Designing a nanobody against a Rokubacteria HTH iclR-type domain-containing protein

Target, from unclassified Candidatus Rokubacteria (possibly one domain of the protein): MDDWWGEVEREVLACLEGRRAVPVSDVAKRLGVSESAAASLLALLAGEGKVRICAVERPTSAARRPE

Starting nanobody: QVQLVESGGGLVQAGDSLRLSCAASGRIGLIIITAWFRQAPGKEREFVAAILENARRTYYADSVRGRFTISKDNAKNTVNLRMNSLKSEDTAIYYCAAWDIETPFSSNYEDNFGYWGQGTQVTVSS

The predicted pose of the binder on its target:
Amino acid sequence: MDDWWGEVEREVLACLEGRRAVPVSDVAKRLGVSESAAASLLALLAGEGKVRICAVERPTSAARRPE
Amino acid sequence: QVQLVESGGGLVQAGDSLRLSCAASGRIGLIIITAWFRQAPGKEREFVAAILENARRTYYADSVRGRFTISKDNAKNTVNLRMNSLKSEDTAIYYCAAWDIETPFSSNYEDNFGYWGQGTQVTVSS
Repeated sequence: MDDWWGEVEREVLACLEGRRAVPVSDVAKRLGVSESAAASLLALLAGEGKVRICAVERPTSAARRPE
Repeated sequence: QVQLVESGGGLVQAGDSLRLSCAASGRIGLIIITAWFRQAPGKEREFVAAILENARRTYYADSVRGRFTISKDNAKNTVNLRMNSLKSEDTAIYYCAAWDIETPFSSNYEDNFGYWGQGTQVTVSS
């Protein structure tokens, strides 16, 4: 029985080994995906109880501010 | 709002190689996984290969590992499946499928692929 999704899960979880909290940007870089994609995969695993989301923050923008 | 179109299928002999292509259009920036599945007559559809968004991670069914290679051409927005050392057991309709960032969670992970092509027939004669 091929368990390709299990391979995906193990690779995502491996990004979290050795540390209790890991930035989404680090997971994205290790997996070779966008931060949005990494967040989606992590959210899926969190819904399965395999990941815990510890913190979120509002992004600091370097772009022009509208004010 | 992703469209997927497969091409490259055909009739070949055992031992031959064949290359399938999956052209993606529309909101392709939302795709996180592109995969190939196949369905032989009288059998359930089965996973063949998958590639993550930026081509660094690939995954294969055990039955094709070492013979098939999935790759992505970002300039053409295509995902390719190079099939070497084809066997009669590889005869099937091959489908390209995409899992986008907005797909709802399902424990049946095949259901998380929200976009599918129409399929391309590969027939391997012995």

The site includes the target's helical W4, W5, E7, V8 and E11, a loop at G32 to S34, and further helical residues from S36 to E48. Numbering is sequential along each chain. All structures and effects here come from computer prediction, not measurement. Each mutant is made from, and compared with, the best design so far.

Mutant 1. Q: Is I32V+F105Y+N112Y bad news for binding? A: No, predicted binding is about the same, so the starting design stays. In CDR1, V32 adds target L41 to its contact with A37. In CDR3, Y112 reaches target L44, while Y105 leaves L44 and E48 for A43. Binder Y109 loses its hydrogen bond to target E48, so gains and losses may cancel.

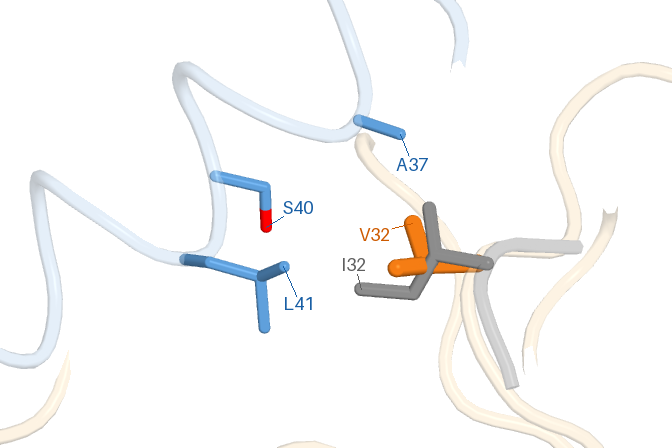
I32V near target A37, S40 and L41, with the old side chain gray, the new one orange and target residues blue. Only one of the repeated predictions is pictured each time, with dashes for its possible hydrogen bonds; the text goes by what most predictions agree on, which may be fewer bonds.

Mutant 2. Q: How does I32V+E53Q+N112Y affect binding? A: Favourably: predicted binding improves, and all three substitutions carry forward. V32 and Y112 again add hydrophobic contacts with target L41 and L44. In CDR2, Q53 keeps the hydrogen bond to target S34's backbone but loses the one to its side chain. This mutant differs from the previous one at both 53 and 105, so neither position earns sole credit.

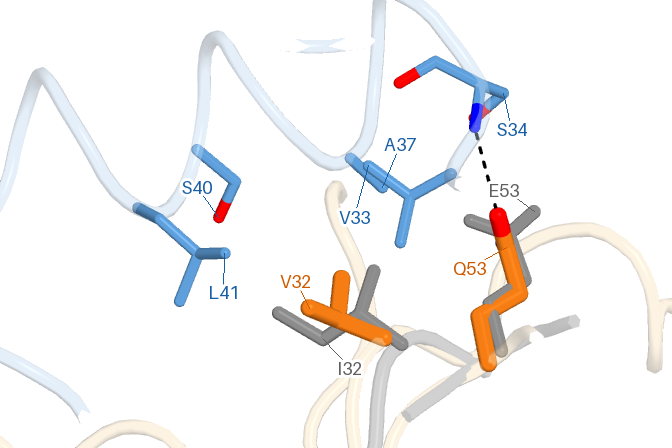
E53Q and I32V near target V33, S34, A37 and L41.

Mutant 3. Q: Would A50D+Y112L+F113L bind more weakly or more strongly? A: Far more weakly, the prediction says, with no reliable placement on the target. Binder A50 and F113 previously rest against target W4, and Y112 against target L44. Putting a charge beside W4 while removing aromatic rings probably spoils this hydrophobic fit.

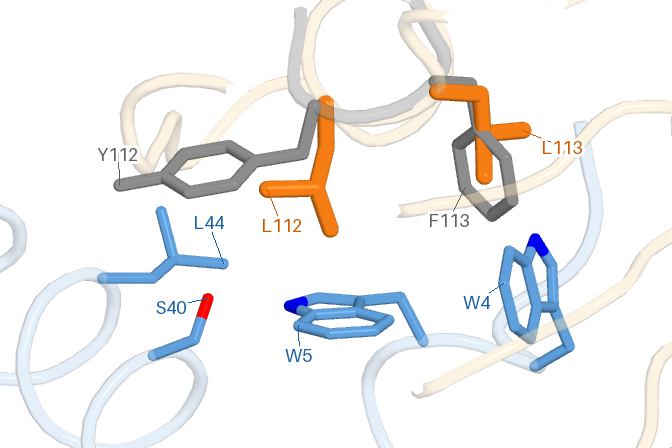
Y112L and F113L overlaid on the earlier pose, near target W4 and L44.

Mutant 4. Q: Is N54T+D100Y+Y109P bad news for binding? A: Yes, predicted binding suffers greatly. P109 still meets target W5 but lacks tyrosine's packing and hydrogen bond with W4. T54 loses the hydrogen bond to target L31's backbone, and position 100 still only grazes target S40. Binder D62 and E110 also approach like charges, target D3 and D2.

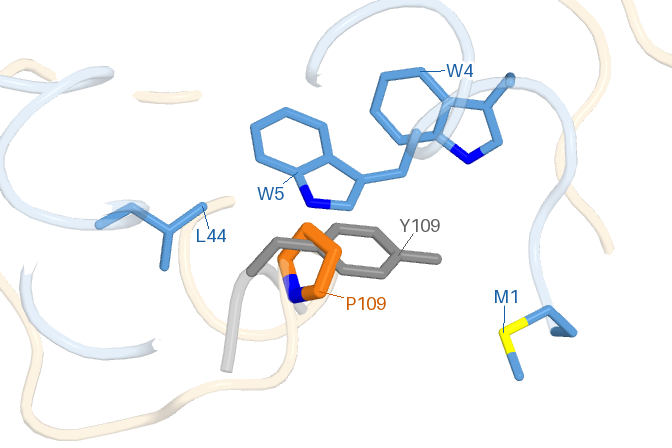
Y109P near target W4 and W5.

Mutant 5. Q: How does Q53W+R57V+Y109M affect binding? A: Very unfavourably in the prediction, which leaves the complex uncertain. Valine cannot keep R57's salt bridge to target E11, methionine lacks Y109's ring against target W4 and W5, and W53 may crowd the target loop.

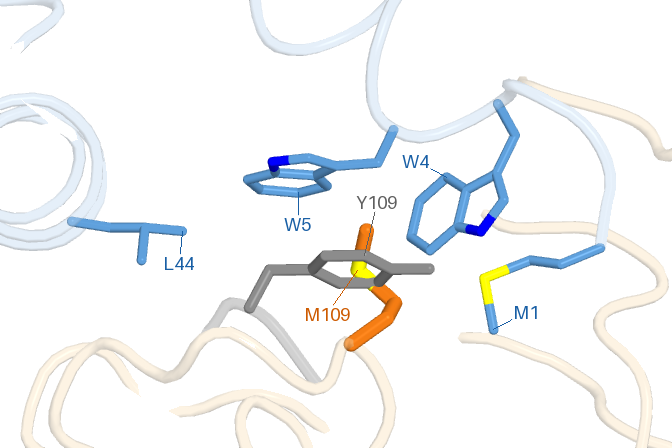
Y109M overlaid on the earlier pose, near target W4 and W5.

Mutant 6. Q: Would Y109R+F113L bind more weakly or more strongly? A: Much weaker binding is expected, and no dependable pose emerges. Both substitutions remove rings that lie against target W4, suggesting that this tryptophan prefers aromatic neighbours.

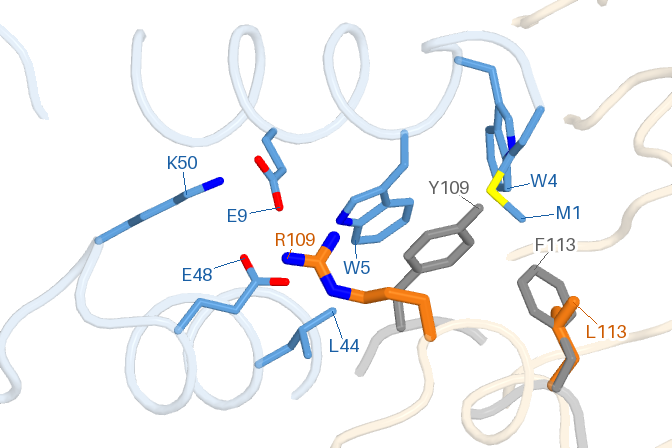
Y109R and F113L overlaid on the earlier pose, near target W4, W5 and E48.

Mutant 7. Q: Is S107K+Y109T+Y112V bad news for binding? A: Yes, modelled binding falls sharply. K107 loses target G47, T109 keeps target W5 but loses W4, and V112 only brushes target L44. The short replacements for tyrosine seem unable to span the gap.

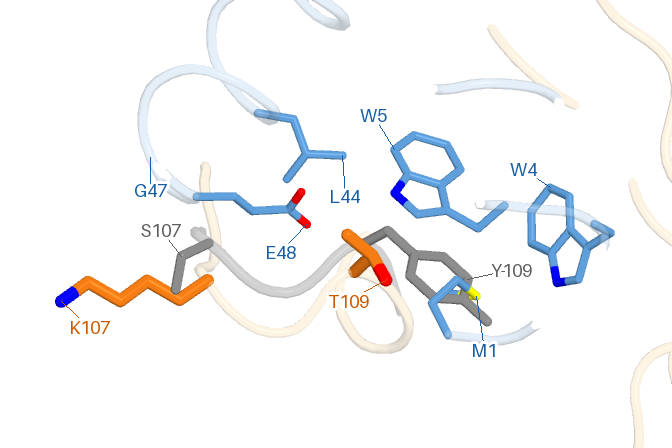
Y109T and S107K near target W4, W5 and G47.

Mutant 8. Q: How does A50D+Y109K affect binding? A: Unfavourably: predicted binding is far worse, and the new contacts cannot be trusted. Both original residues touch target W4, so burying charges there is a plausible cost.

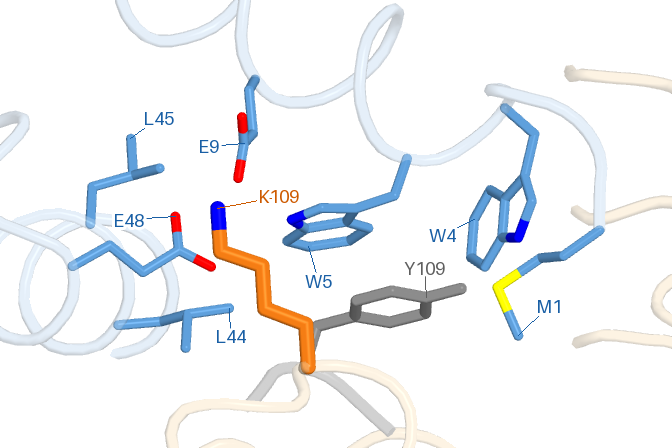
Y109K overlaid on the earlier pose, near target W4, W5 and E48.

Mutant 9. Q: Would R57F+Y59N+E110L bind more weakly or more strongly? A: Far more weakly, by prediction, with no settled arrangement. Binder E110 has no stable contact to lose. The likelier costs are removing R57 and Y59, which both bond to target E11, and losing Y59's broad packing along that helix.

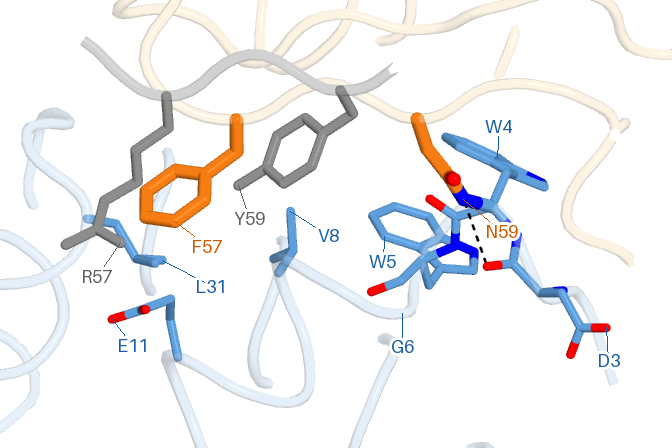
Y59N and R57F near target W4, V8, E11 and L31.

Mutant 10. Q: Is V32W+Y109V bad news for binding? A: Yes, computed binding drops steeply, and the docking is uncertain. Tryptophan may be too bulky where V32 meets target A37 and L41, while valine at 109 probably covers target W4 and W5 poorly.

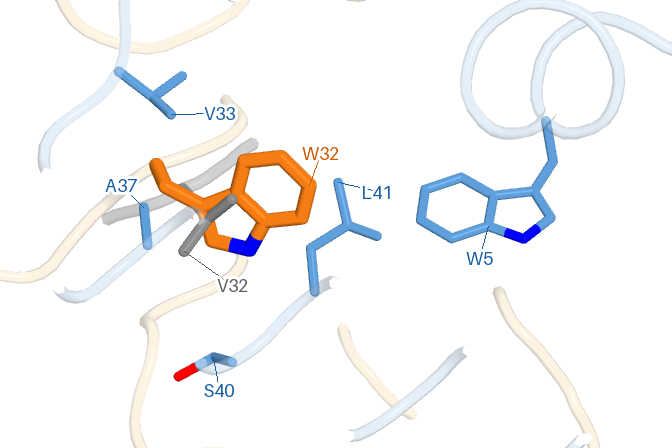
V32W near target A37, S40 and L41.

Mutant 11. Q: How does Y109P+E110A affect binding? A: Unfavourably: predicted binding suffers. P109 again gives up target W4, and binder Y59 loses it too. Position 110 makes no lasting contact before or after, so proline is the likelier cause.

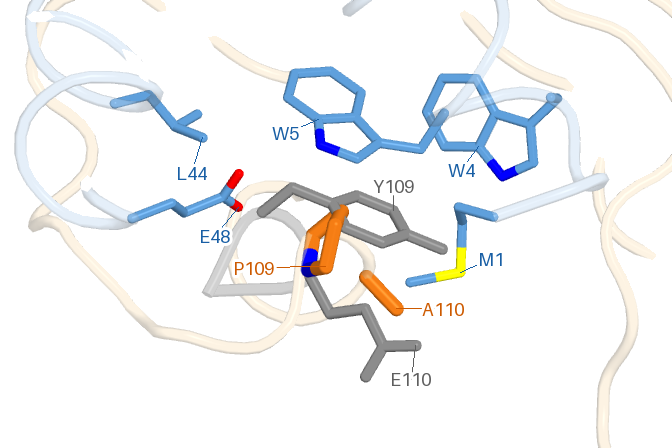
Y109P and E110A near target W4, W5 and E48.

Mutant 12. Q: Would R57N+Y109W bind more weakly or more strongly? A: Far more strongly, the prediction says, and both substitutions carry forward. W109 lacks tyrosine's hydrogen bond to target W4 but lays a larger ring against W4 and W5. N57 replaces the salt bridge to target E11 with a hydrogen bond and releases target R30 and L31. Better aromatic packing may explain the gain, although neither substitution is tested alone.

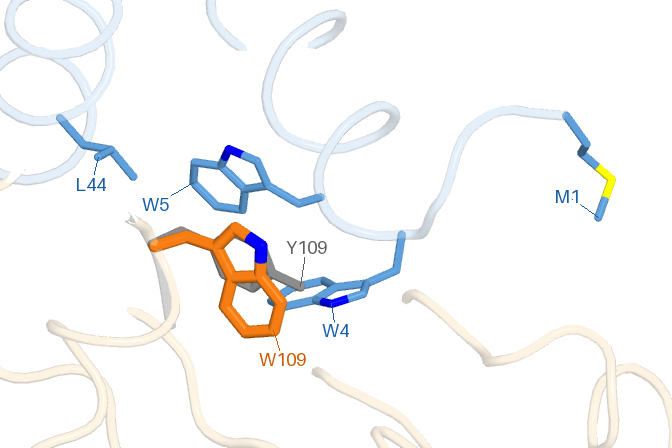
Y109W near target W4 and W5.

Mutant 13. Q: Is Y59G+S107N bad news for binding? A: Yes, predicted binding suffers badly. Y59 lies along target W4, E7, V8 and E11 and hydrogen-bonds to E11, whereas glycine hardly reaches W4 and E7. N107 only skims target G47 and nearby residues, and binder F113 loses target W4.

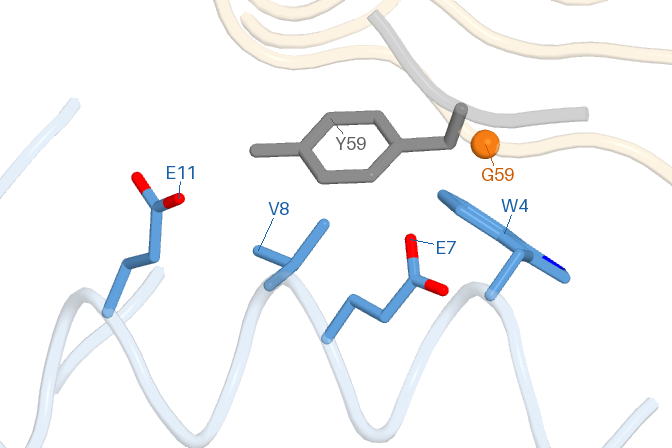
Y59G near target W4, E7, V8 and E11.

Mutant 14. Q: How does F105Y+Y112R affect binding? A: Neutrally: predicted binding is roughly unaltered, and neither substitution is kept. R112 retains target L44, adding W5 and a salt bridge to E48. Y105 trades target A43 for L44 and E48. Binder W99 loses target S40 and L41, perhaps offsetting these gains.

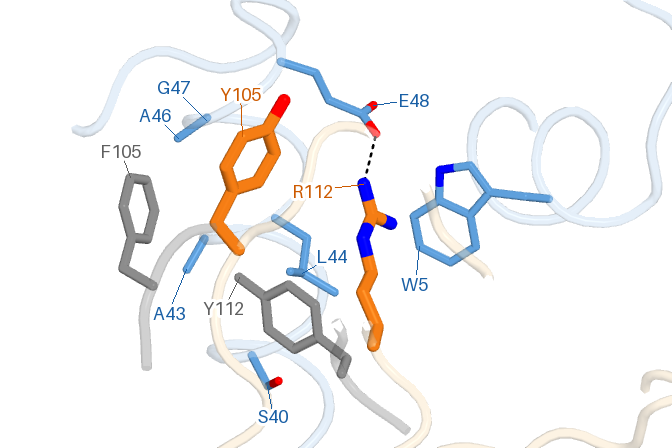
F105Y and Y112R near target W5, L44, G47 and E48.

Mutant 15. Q: Would Y59L+Y112M bind more weakly or more strongly? A: Much weaker binding is expected, without a trustworthy pose. Both replacements are hydrophobic, but leucine cannot reproduce Y59's hydrogen bond to target E11, and M112 offers no ring to target L44.

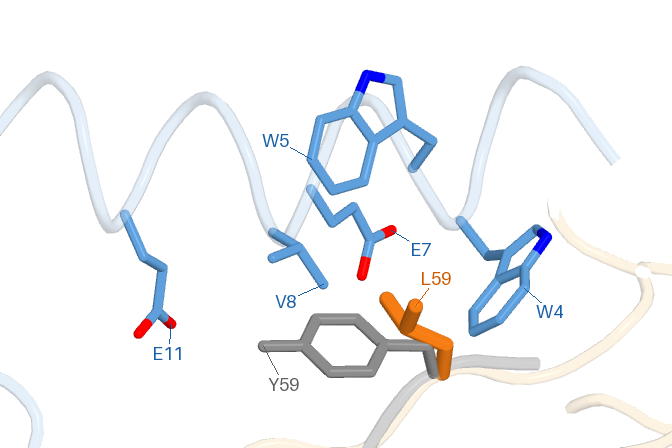
Y59L near target W4, E7, V8 and E11.

Mutant 16. Q: Is Y59E+S107R+F113Y bad news for binding? A: Yes, modelled binding is far poorer, and the geometry is unresolved. E59 would face the target's acidic E7 and E11, probably repelling them. Extra bulk at 107 beside target G47, or a hydroxyl at 113 beside target W4, may also contribute.

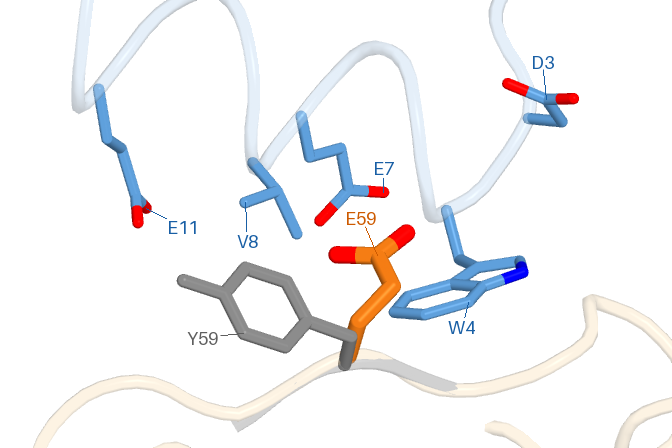
Y59E overlaid on the earlier pose, near target E7 and E11.

Mutant 17. Q: How does N57R+S106T+F113G affect binding? A: Very unfavourably in the prediction, which finds no convincing complex. Earlier designs accommodate R57 beside target E11, and binder S106 only grazes target L44. Losing F113's ring against target W4 is therefore a likely cause, though giving up N57 may matter too.

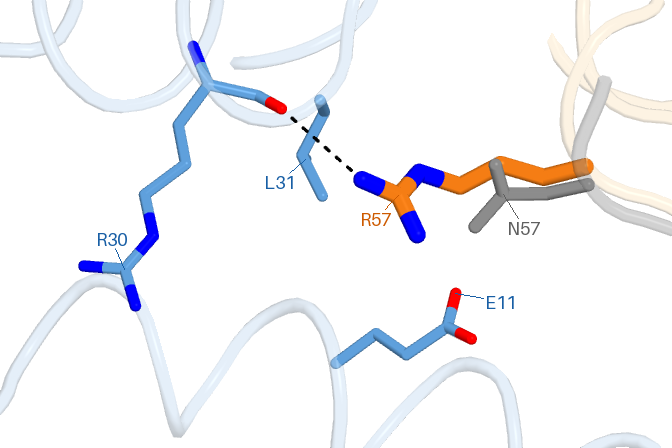
N57R near target E11, R30 and L31.

Mutant 18. Q: Would W99L+I101E+F105Y bind more weakly or more strongly? A: More strongly, by prediction, and all three substitutions carry forward. L99 keeps target W5 but releases S40, L41 and L44. E101 hydrogen-bonds to target S36 and, through its own backbone, to S40, so it may suit these serines better than isoleucine. Y105 trades target A43 for E48, to which binder Y112 now hydrogen-bonds. The individual contributions cannot be separated.

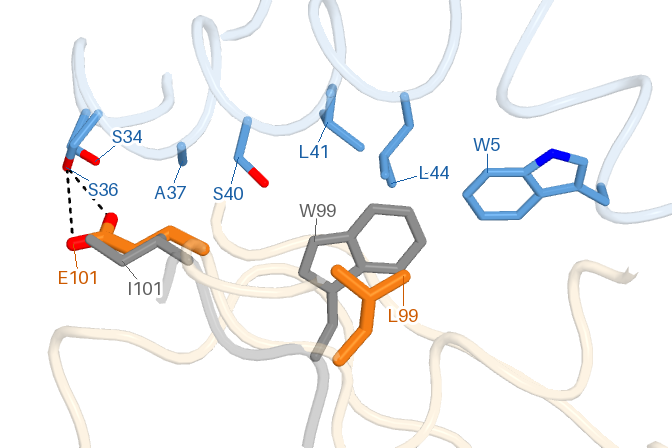
I101E and W99L near target W5, S36 and S40.

Mutant 19. Q: Is I33A+L52Y+N54R bad news for binding? A: Yes, predicted binding weakens greatly, and the placement is unreliable. Alanine shortens binder I33, which touches target W5. The larger Y52 and R54 may crowd the target loop at V33 and G32.

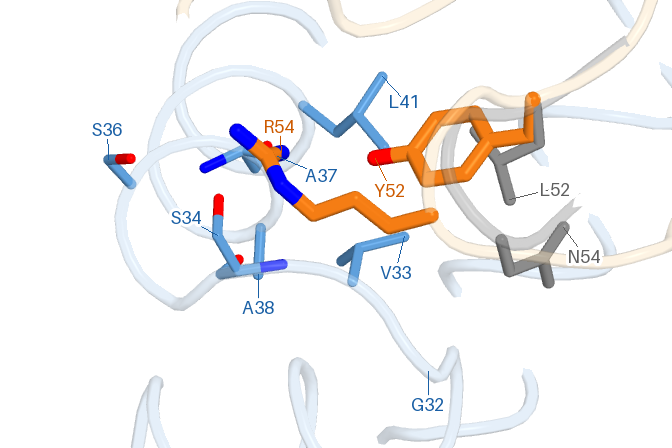
L52Y and N54R overlaid on the earlier pose, near target G32, V33 and S34.

The best design overall is mutant 18, predicted to bind far better than the start, with a confidently modelled interface. It carries I32V+E53Q+R57N+W99L+I101E+F105Y+Y109W+N112Y.

Final sequence: QVQLVESGGGLVQAGDSLRLSCAASGRIGLIVITAWFRQAPGKEREFVAAILQNARNTYYADSVRGRFTISKDNAKNTVNLRMNSLKSEDTAIYYCAALDEETPYSSNWEDYFGYWGQGTQVTVSS

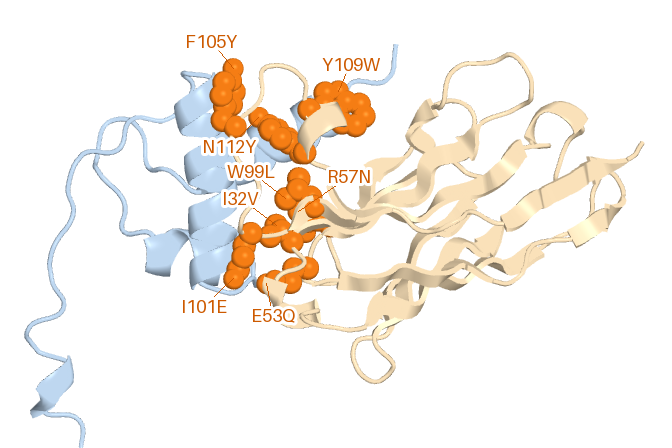
The final complex, with the target pale blue, the binder pale orange and side chains that differ from the start as orange spheres.

What does this target want from a binder? Because substitutions come in groups, each preference is an inference. The predictions favour a hydrophobic enclosure for target W4 and W5: aromatic W109 and F113, supported by binder I33, F47, A50 and L99. They also favour tyrosine at 59, which combines helix packing with a hydrogen bond to target E11, and asparagine at 57, which bonds to the same glutamate.

Around that core, they favour a small hydrophobic residue at 32, polar Q53 and N54 along the target's backbone, and E101 beside target S36 and S40. Tyrosine at 112 suits target L44 and E48, although arginine appears tolerated alongside Y105. They disfavour charge at 50, 59 or 109, loss of the rings at 59, 109 or 113, and added bulk at 32 or 52 to 54.